Biochemist: What is the target?

Structural biologist: A bacterial protein annotated as containing a Rho termination factor N-terminal domain. The binder is a nanobody.

Biochemist: Here are the sequences, each numbered sequentially rather than by an antibody scheme.

Target: MKKLEVFQNGVFSATGLPVYQIGTKNEDGTYDITVYDLMDESQAKAKLQELQPETKVEAKPKAKPKAKPTVKLPSKSDLSGMTKIEIEEEMRFHGLELDRRKSKNDLVKEAVAYLKSM

Starting nanobody: QVQLQESGGGLEQAGDSLRLSCAASGLTSGAYNDGWFRQAPGKEREFVAYISRFGGITYYTNSVKGRFTISRDNAKNTVYLQMNSLKPEDTAVYYCARIPAYRFGTTEKGYDYWGQGTQVTVSS

Modelled complex:
């Protein structure tokens, strides 16, 4: 069973700040992404501890959103081309928690309304 | 079926700019992240730049940071590499490539689809 680890998946194109995700490292040096949330390093380390069942060290709940960098916002067209899982992950980065059990059309509508209210 | 086609290569002088394009067909852009690699004469192919499927995340090899900019236009299913302040050491065949959306990597083995390459030559 491959071990989950934090890795840097590039930078936010709008700000240049590092982007971190959680996944598993392949033998060829690539990473398969397991947690699609776009995080800073501190958030990613906290999330990793939350996912490791034998970790009892001071894992804090991630209830407080961290200040996000400026990034390009997805268009309705972009969102419509995503799967429901992808829409959920993209919108979580922008501060909206979606319910994947709703229809894709409902998720896109909710996401677009939220982005316009920003 | 799946084809990546680079264009825009050519002969430039040091300090000039050049824009490469990579048009894709046979694949939806939402299923892949994109990268640019290059291979100089007598050297192994090396990573240059990466962009996530929606453009929000980029990554560059150190030697091109601040000079090269990767971008994409999903409506045209096209990826671009803007190369400014060109140096003779940028001389190489440039390849675009696609890696699955669930994967990140700067090694060529992670990329599923490749273009034929376009030559960029920079004279001093």
């Amino acid at each position: 069973m491959k071990k989950l680890e934090v890795f840097q998946n590039g930078v936010f194109s709008a700000t240049g700040l590092p982007v971190y995700q959680i996944g598993t490292k392949n033998e060829d040096g690539t990473y398969d992404i397991t947690v699609y949330d776009l995080m800073d390093e501190s958030q990613a380390k906290a999330k990793l501890q939350e996912l490791q069942p034998e970790t009892k060290v001071e894992a804090k709940p991630k209830a407080k959103p961290k200040a996000k960098p400026t990034v390009k916002l997805p268009s309705k067209s972009d969102l419509s081309g995503m799967t429901k899982i992808e829409i959920e992950e993209e919108m979580r980065f922008h501060g909206l928690e979606l319910d994947r059990r709703k229809s894709k059309n409902d998720l896109v509508k909710e996401a677009v309304a939220y982005l316009k209210s920003m | 079926q799946v084809q990546l086609q680079e264009s825009g290569g050519g002969l430039e002088q040091a300090g000039d700019s050049l824009r490469l394009s990579c048009a894709a067909s046979g694949l939806t852009s939402g299923a892949y992240n994109d990268g640019w690699f290059r291979q100089a004469p007598g050297k192994e192919r090396e990573f240059v730049a990466y962009i996530s499927r929606f453009g929000g995340i980029t990554y560059y090899t150190n030697s091109v940071k601040g000079r090269f900019t990767i971008s994409r236009d999903n409506a045209k299913n096209t990826v671009y590499l803007q190369m400014n302040s060109l140096k003779p050491e940028d001389t190489a065949v440039y390849y675009c490539a696609r890696i699955p959306a669930y994967r990140f990597g700067t090694t060529e083995k992670g990329y599923d689809y490749w273009g034929q390459g376009t030559q960029v030559t920079v004279s001093s």

Where is the site?

Structural biologist: The binder's CDR2 lies along the target's strand and loop at G10 to S13, while CDR3 meets D28 and the strand from T30 to I33. All structures here are predicted, and each mutation's effect is inferred from a model's interface score rather than measured.

Biochemist: What does L27→Q + T107→N do?

Structural biologist: L27 in CDR1 has no stable contact, and T107 in CDR3 hydrogen-bonds to the backbone of target D28. The mutant ranks better and becomes the running best. N107 keeps that bond and also rests against D28, while Q27 finds no lasting partner. The closer fit may help, though neither mutation is tested alone.

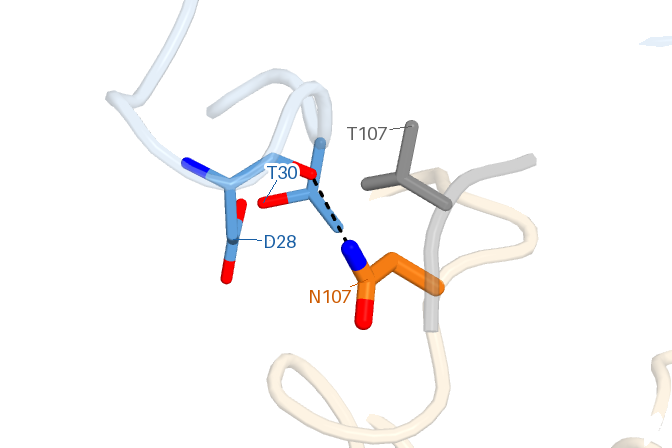
T107→N beside target D28 and T30, with the old side chain gray, the new one orange and target residues blue. Here and below, any dashes link polar atoms that lie close in one sampled model; only those that persist from model to model count as bonds in the text.

Biochemist: And Y102→F + G105→L, in CDR3?

Structural biologist: Y102 lies against target D32 and pairs with the I33 backbone; G105 grazes T30. The predicted loss is large, and the model cannot place the mutant reliably. The missing hydroxyl could matter, or leucine may crowd a turn that needs glycine.

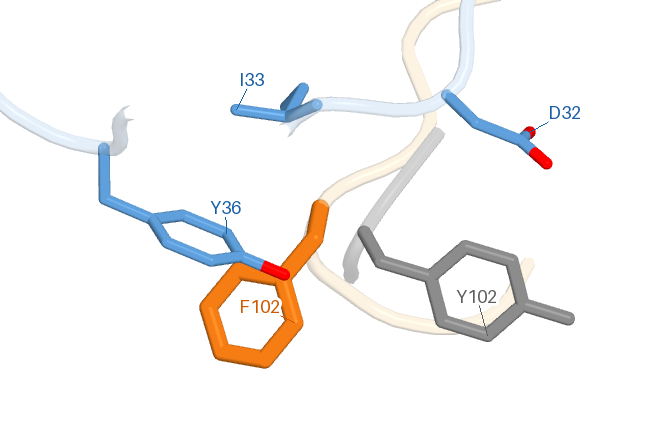
Y102→F near target D32, I33 and Y36, with the mutant overlaid on the earlier pose.

Biochemist: What about G55→W + F104→Y?

Structural biologist: G55 in CDR2 makes a backbone hydrogen bond to target S13. F104 in CDR3 touches F7 and N9 and pairs with the Y31 backbone. Predicted binding is improved, and both mutations carry forward. Y104 keeps the same contacts, W55 covers target I33, Y36 and L38, and binder T58 now touches S13. Burying that hydrophobic patch is a plausible source of the gain.

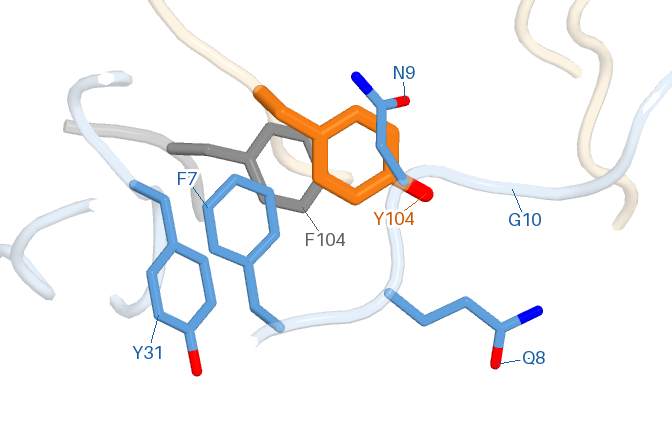
F104→Y among target F7, Q8, N9, G10 and Y31.

Biochemist: How does R53→F + Y59→S fare?

Structural biologist: Both are in CDR2, where R53 has no regular partner and Y59 leans on target G10. This mutant comes out behind in the prediction. F53 finds no partner either, and S59 only brushes G10. The pose shifts, with W55 bonding to the target's F93 backbone and T58 leaving S13. Serine may offer too little surface, but F53 could also be responsible.

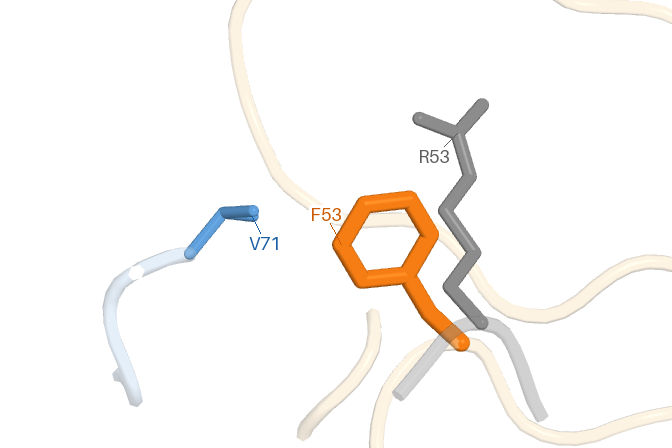
R53→F near target V71, with the old binder overlaid on the new pose.

Biochemist: What happens with T58→V + A101→P?

Structural biologist: T58 pairs with the backbone of target V11 and touches S13; A101 in CDR3 skims I33 and Y36. There is a predicted gain, giving a new running best. V58 preserves threonine's contacts, and in a shifted pose P101 meets the target's helical E110 and A113. CDR1 joins in, with A31 against Y114, and Y32 against E110 and hydrogen-bonded to K102. Proline may stiffen CDR3 in a shape that suits this helix.

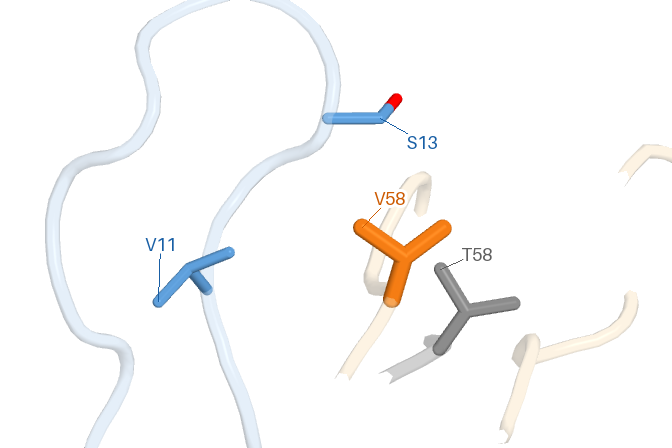
T58→V beside target V11 and S13.

Biochemist: And G30→R + R103→E?

Structural biologist: G30 in CDR1 lightly touches target L96, E97 and E110. R103 in CDR3 rests on T30 and forms a salt bridge with D32. The mutant ranks far worse, with no dependable placement. Glutamate would likely repel D32, and arginine may not fit where glycine sat.

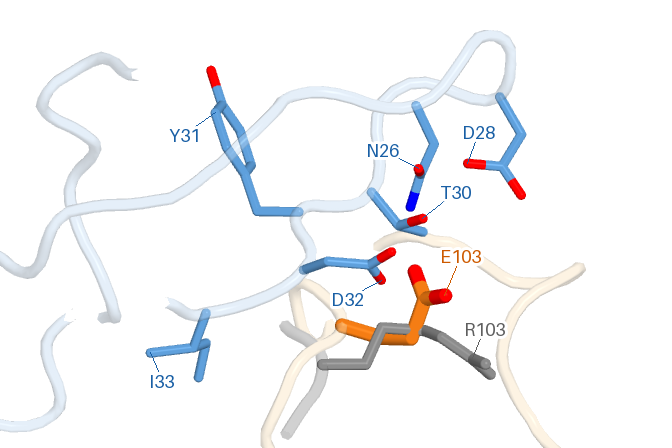
R103→E near target D28, T30 and D32, with the mutant overlaid on the earlier pose.

Biochemist: What of V58→K + R103→Y?

Structural biologist: V58 holds the pairing with target V11, and R103 the bridge to D32. Predicted binding is sharply reduced, and the pose is again uncertain. Tyrosine cannot supply the positive charge, so both replacements of R103 suggest that the bridge matters, although lysine could also disturb the CDR2 strand.

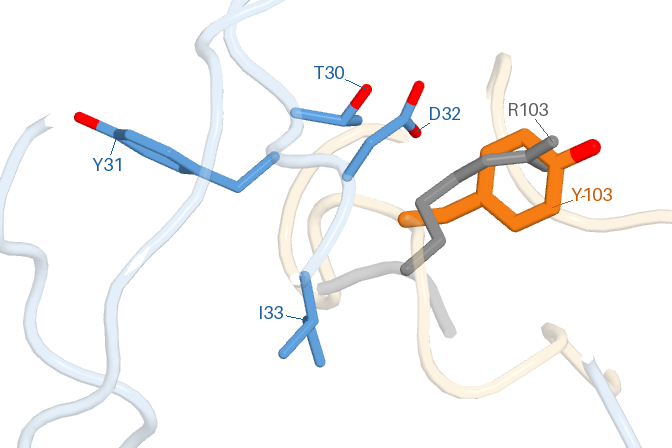
R103→Y near target T30 to I33, with the mutant overlaid on the earlier pose.

Biochemist: How about Q27→L + V58→E?

Structural biologist: In the running best, Q27 now hydrogen-bonds to the backbone of target L98, while V58 contacts V11 and S13. The mutant is far inferior by the score. Leucine's side chain cannot make that bond, and E58 keeps S13 but loses the V11 pairing. Binder Y32 also loses K102, and F54 leaves Y114. Glutamate favors strands less than valine does, which may contribute.

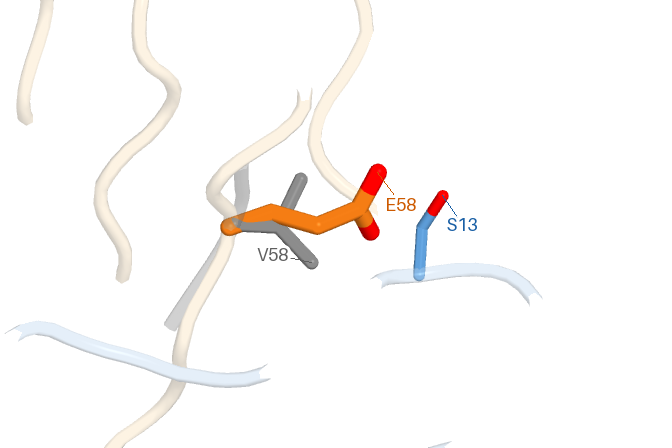
V58→E beside target S13, with the old binder overlaid on the new pose.

Biochemist: What does F54→Y + Y102→L give?

Structural biologist: F54 in CDR2 sits against target Y114 and S117. Y102, still paired with I33, now lies along K109 and E110. The result is a large predicted loss. The pose moves, leaving Y54 just grazing G95 and E97, while L102 keeps I33 but trades the helix for Y36. Binder Y32 loses K102 and E110, and W55 loses Y36. Both original rings seem to help seat the binder on the helix.

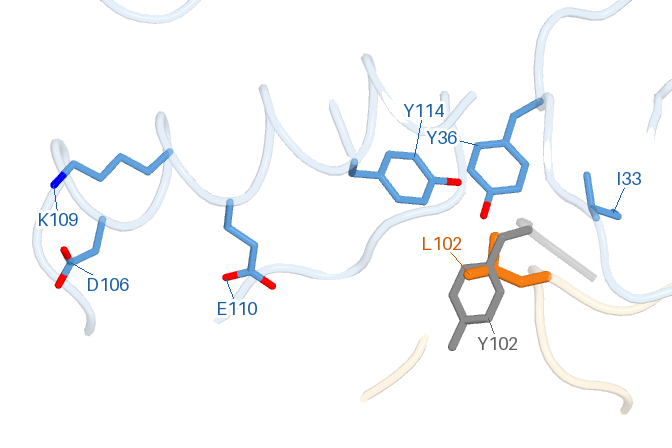
Y102→L among target I33, Y36, K109 and E110.

Biochemist: And Y50→Q + Y59→T, in CDR2?

Structural biologist: Y50 hydrogen-bonds to target N9, and Y59 rests on G10. The mutant comes out ahead in the prediction and is the new running best. Q50 only skims N9, and T59 skims N9 and G10. Binder I57 gains F12, while W55 loses I33. These contacts do not readily explain the gain.

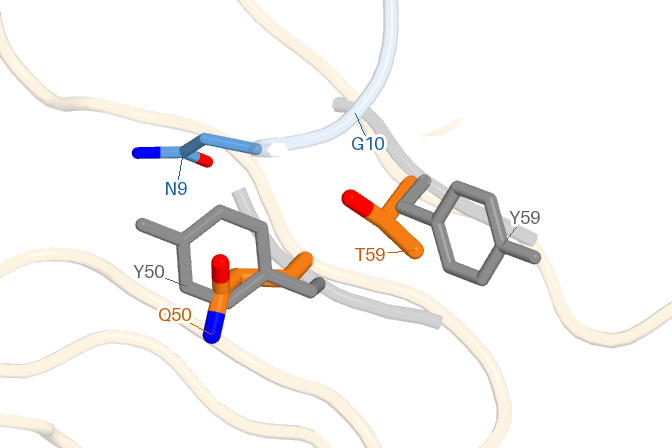
Y50→Q + Y59→T beside target N9 and G10.

Biochemist: What about W55→Y + T59→Y?

Structural biologist: W55 covers target Y36, L38 and S117, and T59 lightly touches N9 and G10. This one ranks much worse. In a shifted pose, Y55 keeps L38 but turns to V71 and K72 and hydrogen-bonds to H94. Y59 regains G10, while I57 loses N9. The smaller ring at 55 may fill tryptophan's place poorly.

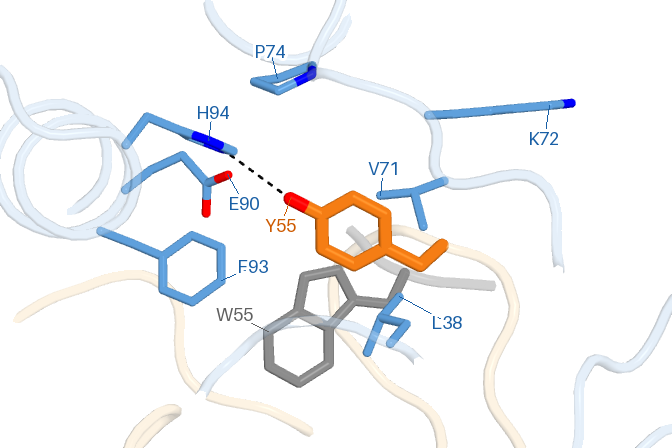
W55→Y near target L38, V71, K72 and H94, with the old binder overlaid on the new pose.

Biochemist: How does S29→T + G56→R do?

Structural biologist: S29 in CDR1 hydrogen-bonds to target E110, and G56 in CDR2 bonds to S13 through its backbone. Predicted binding is reduced. R56 keeps those bonds, but T29 loses E110, and as the pose shifts W55 leaves Y36 and I57 leaves N9. Added bulk at either position may unsettle the loops.

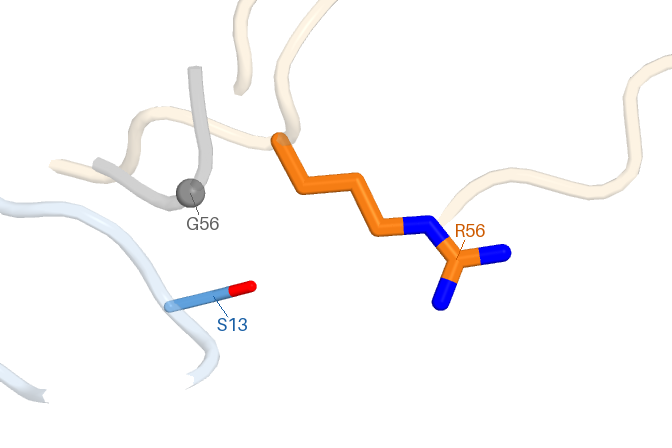
G56→R beside target S13.

Biochemist: And W55→T + T59→L?

Structural biologist: W55 spans target Y36, L38 and S117, with T59 at the edge of N9 and G10. The mutant falls far behind in the prediction, and no trustworthy pose emerges. Threonine is probably too small to cover that patch, though leucine's share of the loss is unknown.

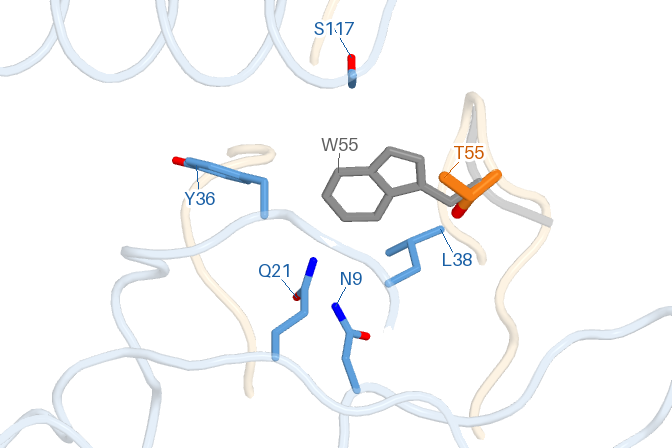
W55→T near target Y36, L38 and S117, with the mutant overlaid on the earlier pose.

Biochemist: What comes of Y102→I + D112→K?

Structural biologist: Y102 contacts target I33, K109 and E110, and D112 in CDR3 forms a salt bridge with target K102. The mutant is inferior by the score. I102 retains only the backbone pairing, K112 has no partner, and the pose slides, bringing binder A31 and P101 to G95. Losing the ring and putting like charges together could each cost something.

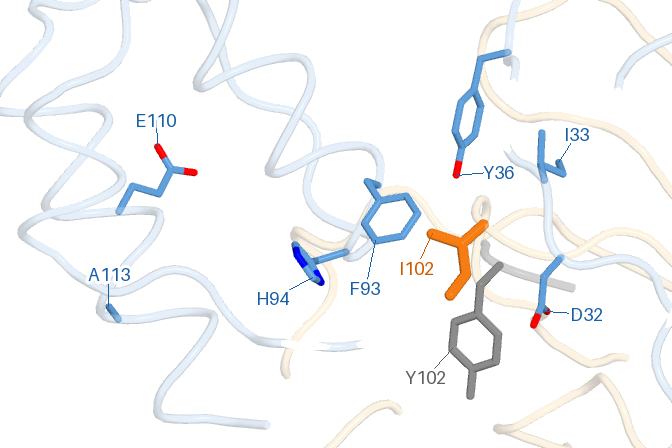
Y102→I near target I33, Y36, E110 and A113.

Biochemist: What about A31→L + V58→M?

Structural biologist: A31 sits against target Y114, and V58 contacts V11 and S13. It ranks worse. M58 keeps valine's contacts, but the pose shifts and L31 lands on M82, E86, E89 and E90. Leucine may be too large beside Y114, and mostly acidic neighbors suit it poorly.

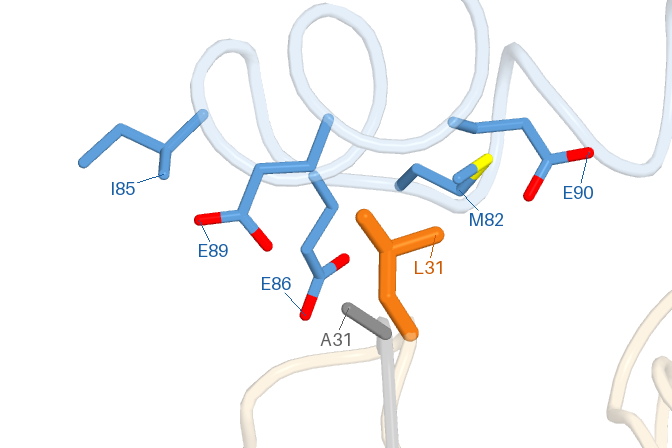
A31→L near target M82, E86, E89 and E90, with the old binder overlaid on the new pose.

Biochemist: Which design is best overall?

Structural biologist: The one carrying L27→Q + Y50→Q + G55→W + T58→V + Y59→T + A101→P + F104→Y + T107→N. It ranks far better than the start, and its interface is confidently predicted.

Its sequence is: QVQLQESGGGLEQAGDSLRLSCAASGQTSGAYNDGWFRQAPGKEREFVAQISRFWGIVTYTNSVKGRFTISRDNAKNTVYLQMNSLKPEDTAVYYCARIPPYRYGTNEKGYDYWGQGTQVTVSS

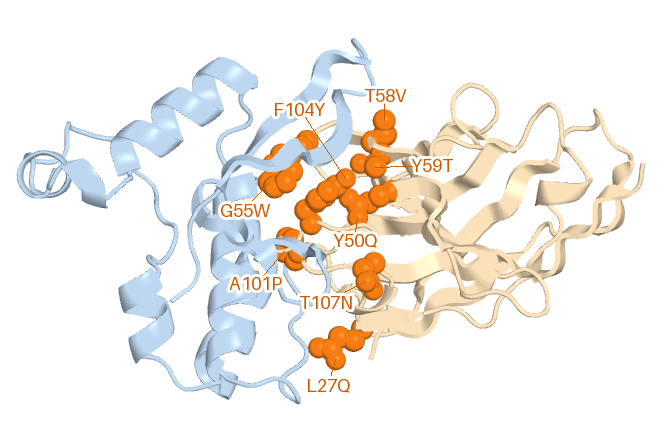
The final complex, with the target pale blue, the binder pale orange and side chains that differ from the start as orange spheres.

Biochemist: So what does this target want from a binder?

Structural biologist: The predictions favor backbone pairing on two fronts: binder 56 and 58 with target S13 and V11, and binder 102 and 104 with I33 and Y31. Around these, they favor beta-branched valine at 58, hydrophobic I57 against F12, V19 and L38, tryptophan at 55 over Y36 and L38, and an aromatic ring at 104. The target's helix is met by F54, P101, Y102, Y32 and a small A31. Polar anchors complete the interface, with binder R103 and D112 opposite target D32 and K102, Q27 reaching E88, E97 and L98, and S29 bonding to E110.

Since mutations come in pairs, individual blame is tentative. Still, the predictions disfavor removing either salt bridge, replacing Y102, shrinking W55, putting long or charged side chains at 58, and enlarging the small residues at 29 to 31, 56 and 105.